The target is a DNA-binding helix-turn-helix protein from the Terrabacteria group, possibly a single domain of it: MGKLYLGDSMLSERLLDIRDEAELNQEDMAEILKVSQSNYSRWENGKELIPLSKLNILCNHFKVSMDYVIGITRTSKSTKKYKFSNEIIGQRLKEFRKSNEITQTELANILNTTQSTISAYESGKTTLLTAFALEIVNKYNISLDWLCGRK

The starting design is a 90-residue minibinder: MTEEEDEEAARTYFILSLKFISEVAEEHGLDPSEAKEEMAKAYEEVGGELKLRRALRKILRGFFKKNGLSSELLKKFQKKLREDEDAAAQ

Folding the sequences together gives this model.
């Protein structure tokens, strides 16, 4: 399996692996994440991407990094617990964009979305979609943990 | 992660798992041959480190359950492997 595969398909595989190693069922995971078992099952089976806020809860609970869960590193250990903040993510997204000399419109085109959507993310008004976060971290080789304020 | 890194991790995990079950079996007077054959088959057939880890965990859990062994020993092994992997990645 090549580099291009690891970021998007590894997430569901890592969710399953984390659960299996902990000897938990899907209902246990749903309880930890404060979601329905049906919601969790869709994430673990790759039918839907786990939201970043729930990924943060999972990483805090199992003491793993986000980068580990999405498959871009083998280093799993993350012992600190972090609060989830749209404001921090928005600030980091803006920092990332400016450091790469990309306008909001250019980033929107890259992600196949609108400039107003990027603006809403950067202001912290809405939560960055996991799919967009994964595209950014994979394309630009940045840390999802950094983007989400976990480092 | 590259395909080469995944293959090396899978091979390392396989070798350590074989050593582990052999040591456990020797300590308890057990025959690990069937479980080791299942593990070798999984290694040859299962693509990717994560799928291999799950396949080997299932085989090891079955061996422990069949022979009345404490799951705590298996949990300690899995924890040790994770710790060693994190240290090597530094």
């Amino acid at each position: 399996m090549g580099k291009l595969y690891l970021g998007d398909s590894m997430l569901s595989e890592r969710l399953l692996d984390i659960r299996d190693e902990a000897e938990l069922n899907q209902e246990d995971m749903a309880e930890i994440l404060k979601v329905s078992q049906s919601n969790y099952s869709r994430w673990e089976n790759g039918k839907e991407l786990i939201p970043l806020s729930k990924l943060n809860i999972l990483c805090n609970h199992f003491k793993v990094s986000m980068d580990y869960v999405i498959g871009i590193t083998r280093t799993s250990k993350s012992t600190k617990k972090y609060k989830f903040s749209n404001e921090i993510i928005g600030q980091r997204l803006k920092e990332f964009r400016k450091s790469n000399e990309i306008t909001q419109t250019e980033l929107a085109n890259i992600l196949n979305t609108t400039q107003s959507t990027i603006s809403a993310y950067e202001s912290g008004k809405t939560t960055l979609l996991t799919a967009f976060a994964l595209e950014i971290v994979n394309k630009y080789n940045i840390s999802l943990d950094w983007l989400c304020g976990r480092k | 992660m590259t395909e080469e890194e995944d293959e090396e991790a899978a091979r390392t995990y396989f070798i350590l798992s074989l050593k582990f079950i052999s040591e456990v079996a020797e300590e308890h007077g057990l025959d690990p041959s069937e479980a080791k054959e299942e593990m070798a088959k999984a290694y040859e057939e299962v693509g990717g480190e994560l799928k291999l880890r799950r396949a080997l965990r299932k085989i090891l859990r079955g061996f422990f359950k069949k022979n009345g062994l404490s799951s705590e020993l298996l949990k300690k092994f899995q924890k040790k492997l994770r710790e060693d992997e994190d240290a090597a990645a530094q």

The site has two parts. An acidic stretch of the target, with E13, D17, D20, E21 and E23, faces the binder's helices 3 and 4. A target loop, R74 to K77, meets the binder's N-terminal region and the end of helix 4. All structures and outcomes here are computed predictions, not laboratory measurements.

## Round 1: L60M

Binder L60, in helix 3, has no stable contact with the target. In the prediction, L60M behaves as a binder about equivalent to the starting design, which remains the current lead. Methionine makes no lasting contact either, so this exchange of hydrophobic side chains appears tolerated.

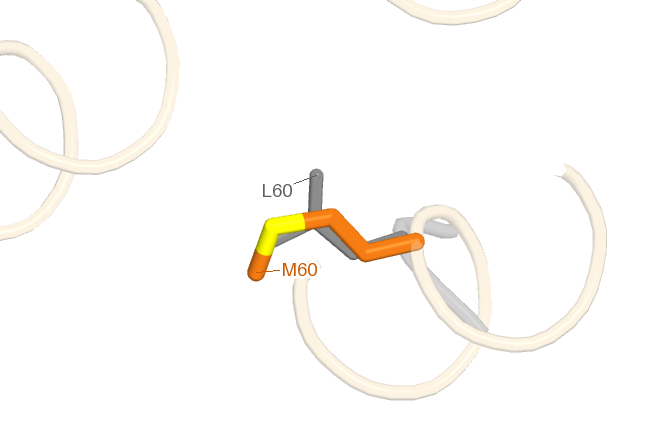
L60M has no target residue near enough to draw; close-ups show old side chains in gray, new ones in orange and target residues in blue. These views use one predicted model apiece and draw its polar contacts as dashes; only those that persist from model to model count as bonds in the text.

## Round 2: L50V+R57M

In helix 3, L50 rests against target E13, R14 and D17, while R57 forms salt bridges with D17 and D20 and touches E21. With these swaps, the current lead is predicted to be the better binder by far. The variant cannot be placed reliably. Valine has less reach and methionine has no charge; either could be responsible.

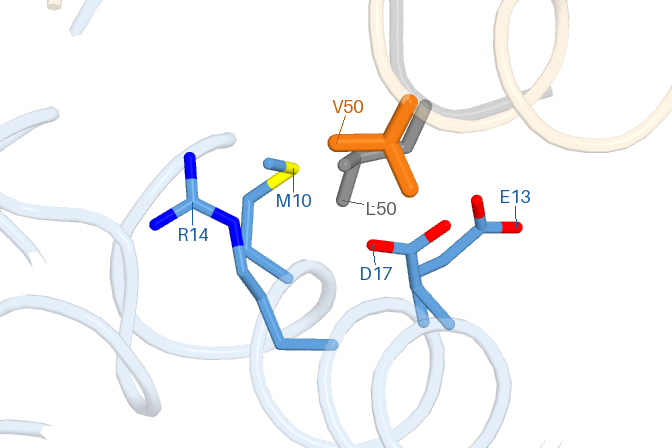
L50V, overlaid on the earlier pose, with target M10, E13, R14 and D17.

## Round 3: K58E+L74F

Neither K58 in helix 3 nor L74 in helix 4 holds a contact with the target. The computed verdict is an improvement, and both swaps enter the current lead.

F74 now lies against target E23, and binder R53 gains salt bridges to D17 and E21. However, E58 sits near the like-charged D20, and the binder's E49 and R54 lose their bridges to target R74 and E13. The larger ring may add useful packing, but neither swap is tested alone.

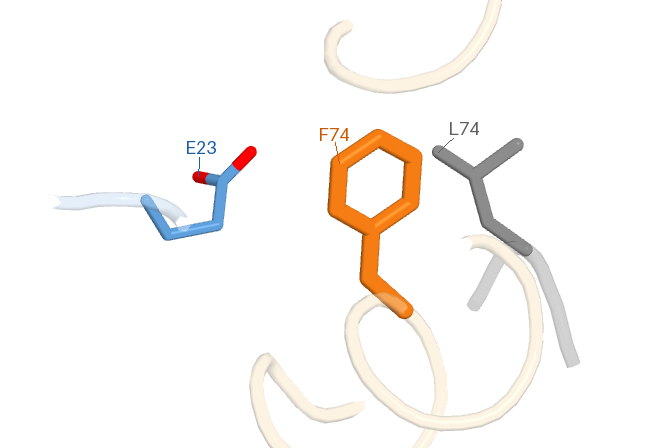
L74F beside target E23.

## Round 4: R57Q

Binder R57 pairs with target D17 and D20 and leans on D20 and E21. R57Q is modelled as a severely compromised binder and is dropped. No dependable pose emerges. Glutamine can hydrogen bond, but it is shorter and neutral, which suggests that this acidic cluster needs arginine's charge, reach or both.

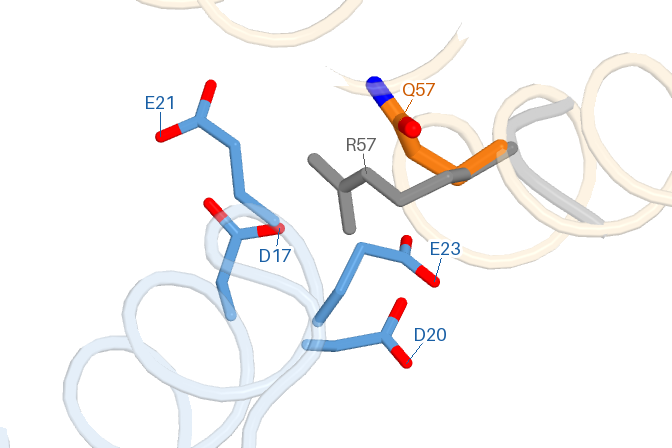
R57Q, overlaid on the earlier pose, with target D17, D20, E21 and E23.

## Round 5: S22D+K79E

S22 in helix 1 and K79 in helix 4 both lack steady contact with the target. The variant is predicted to outperform the current lead, and it takes over. Neither new residue engages the target. Elsewhere, binder R61 regains a hydrogen bond to the backbone of D20, while binder K75 leaves E23. These small shifts do not clearly explain the gain.

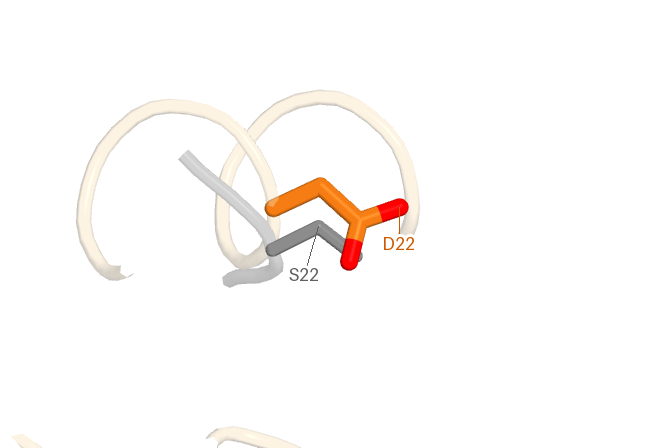
S22D, with no target residue close enough to show.

## Round 6: K51I+R54E

In helix 3, K51 forms a salt bridge with target E13, and R54 touches L16. The predicted outcome is a large setback, so the lead stands. The variant's placement is uncertain. Isoleucine cannot make the salt bridge, and glutamate brings negative charge toward an acidic surface, so both swaps are plausible causes.

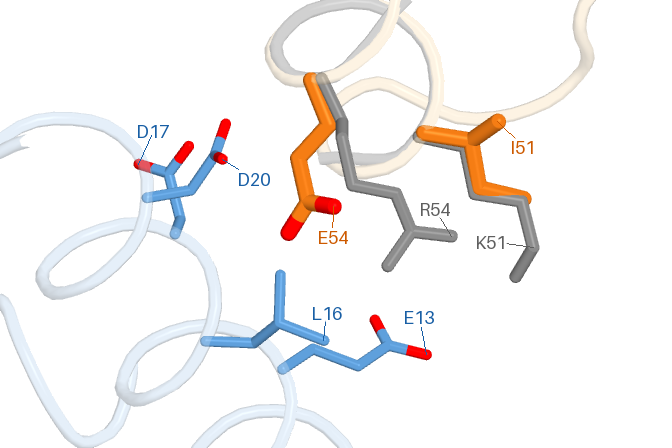
K51I+R54E, overlaid on the earlier pose, with target E13, L16, D17 and D20.

## Round 7: R61K+D86A

Binder R61 bridges target D20 and E23 and hydrogen bonds to D20's backbone. D86, in helix 4, nestles against T75 and S76, hydrogen bonding to the S76 side chain and the backbone of S76 and K77.

This variant is predicted to be a far poorer binder and is set aside. It has no trustworthy pose. Lysine keeps the charge but lacks arginine's broad hydrogen-bonding group, and alanine's side chain cannot accept hydrogen bonds. Their effects cannot be separated here.

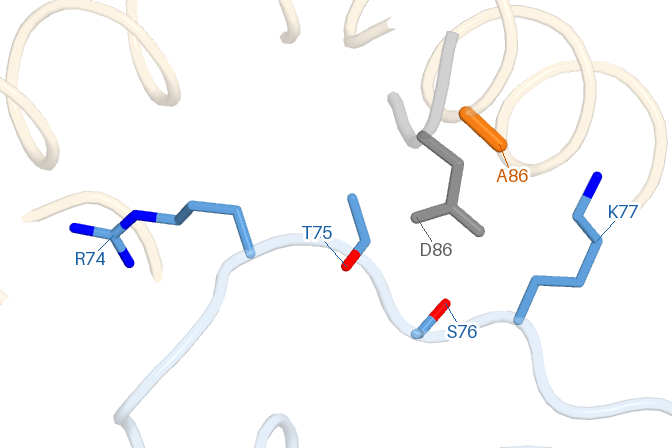
D86A with target R74, T75, S76 and K77.

## Round 8: R57T+A89S

Binder R57 holds its salt bridges to D17 and D20, and A89, near the end of helix 4, touches target R74. The current lead is expected to remain much the better binder. The variant settles into no convincing position. Given round 4, losing the arginine is probably enough to explain this, leaving A89S unjudged.

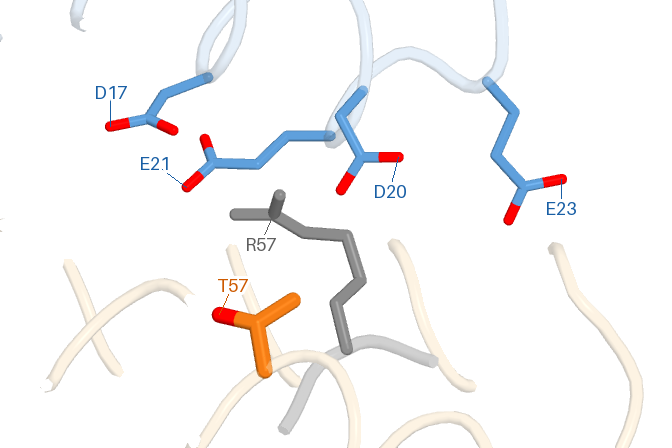
R57T with target D17, D20, E21 and E23.

## Round 9: E8M+D86N

E8 in helix 1 only grazes target R74, while D86 grips the loop at T75 to K77. The computed result is a large setback, and neither swap is kept.

M8 finds no steady partner. N86 still hydrogen bonds to S76 but loses the backbone bonds and packing, and several contacts with the acidic stretch and Y68 also disappear. A carboxylate accepts hydrogen bonds at both oxygens, so it probably suits this loop better than an amide, although E8M may contribute.

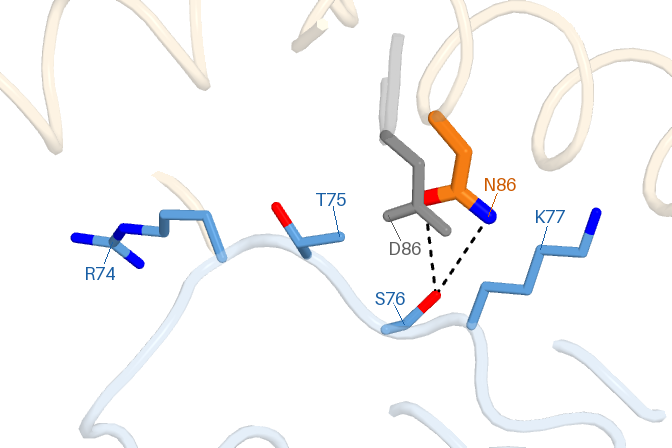
D86N with target R74, T75, S76 and K77.

## Round 10: R53Y

R53, in helix 3, forms salt bridges with target D17 and E21, though it lies near the positive R14. R53Y is modelled as a badly compromised binder and is discarded. Its docking is unresolved. The salt bridges apparently outweigh any repulsion from R14, and a bulky, neutral ring cannot supply them.

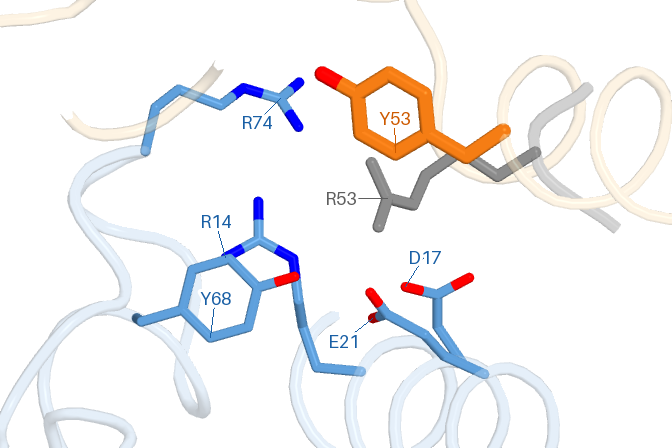
R53Y with target R14, D17, E21, Y68 and R74.

## Round 11: R57N+D86S

Binder R57 ties into the acidic stretch, and D86 into the loop. The current lead is predicted to bind far better than this variant, and it stays. No reliable complex is found. Both replacements are polar but shorter and uncharged, so both attachments may weaken, in keeping with earlier swaps at these positions.

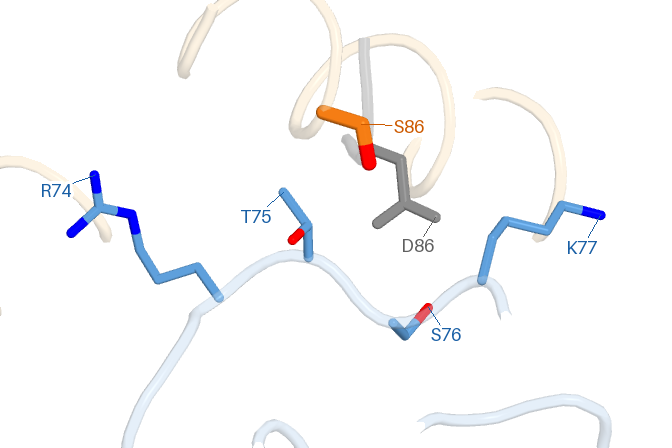
D86S with target R74, T75, S76 and K77.

## Round 12: R82V

R82, in helix 4, forms a salt bridge with target E21, and both touches and hydrogen bonds to Y68. The prediction is a large setback, leaving the lead unchanged. V82 merely rests against E21. New salt bridges elsewhere, including binder D6 and E49 to target R74, do not compensate. Valine is probably too short and nonpolar to link E21 and Y68.

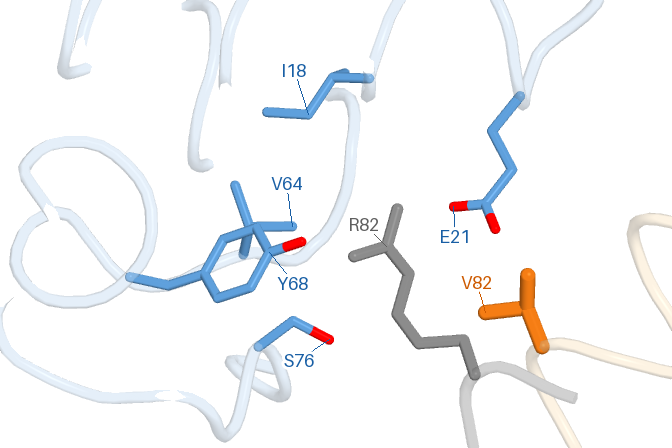
R82V with target I18, E21, V64, Y68 and S76.

## Round 13: Q78N

Q78, in helix 4, touches target E21 and hydrogen bonds to its backbone. Q78N behaves as an improved binder in the prediction and becomes the current lead.

N78 keeps both interactions. Binder K75 returns to E23, while R61 loses its backbone hydrogen bond and R82 its packing against Y68. The shorter amide may make the same bond with less flexibility to give up, but the contacts alone do not establish a cause.

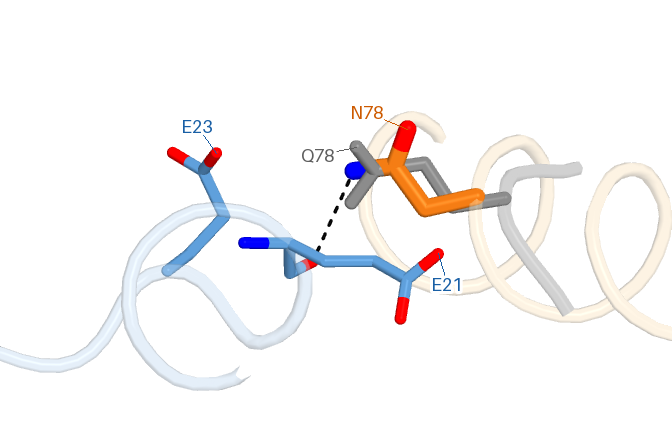
Q78N with target E21 and E23.

## Round 14: V24I+K36I

V24 in helix 1 and K36 in helix 2 have no lasting target contacts. The current lead is expected to be the better binder, and it is retained. Neither isoleucine engages the target, so the contacts offer no explanation; an effect on the binder's own fold is possible.

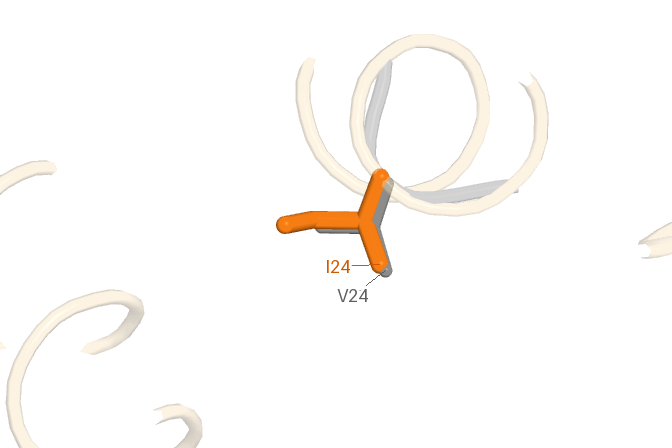
V24I, with no target residue within drawing range.

## Round 15: F74N+N78V

Binder F74 lies against target E23, and N78 touches E21 and bonds to its backbone. The computed outcome is a large setback, and the swaps are rejected.

N74 stays against E23 and adds a hydrogen bond. V78 still touches E21 but cannot make the backbone bond, and binder E49 shifts its salt bridge from target R14 to R74. Losing the ring, the backbone bond or both probably costs more than the new bond returns.

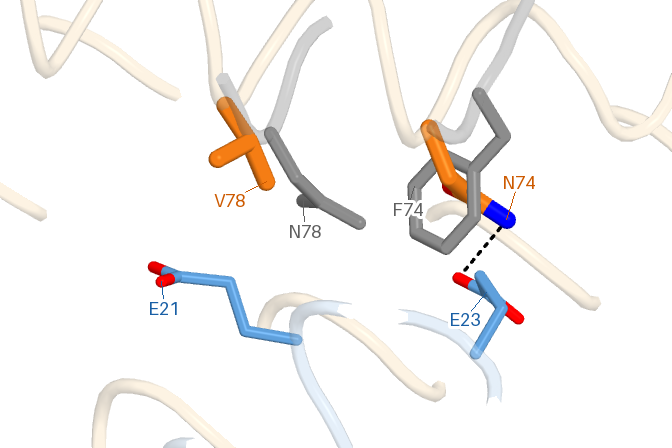
F74N+N78V with target E21 and E23.

## The final design and its target

The best design is the lead from round 13, carrying S22D+K58E+L74F+Q78N+K79E: MTEEEDEEAARTYFILSLKFIDEVAEEHGLDPSEAKEEMAKAYEEVGGELKLRRALREILRGFFKKNGLSSELFKKFNEKLREDEDAAAQ

It is predicted to bind far better than the start, with a confidently modelled interface.

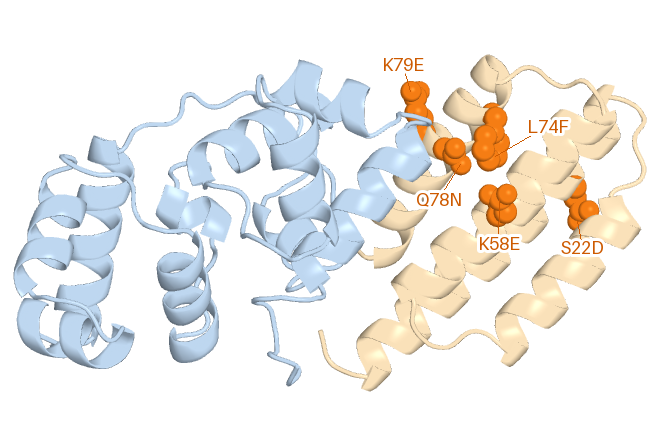
The final complex, with the target pale blue, the binder pale orange and side chains that differ from the start as orange spheres.

The predictions favor long, positive side chains facing the target's acidic stretch. The evidence is clearest for binder R53, R57 and R82, which together engage D17, D20 and E21; replacing any one alone brings a large predicted loss. Binder L50, K51, R54 and R61 also look worth keeping, though they are changed only in paired swaps.

At binder position 78, the predictions favor an amide that bonds to the backbone of target E21, with asparagine ahead of glutamine. More tentatively, they favor phenylalanine at 74 against target E23, and aspartate at 86 to hold the loop at S76 and K77.

They argue against neutralizing the central arginines, stripping the carboxylate from position 86, or assuming that a swap away from the interface has no effect.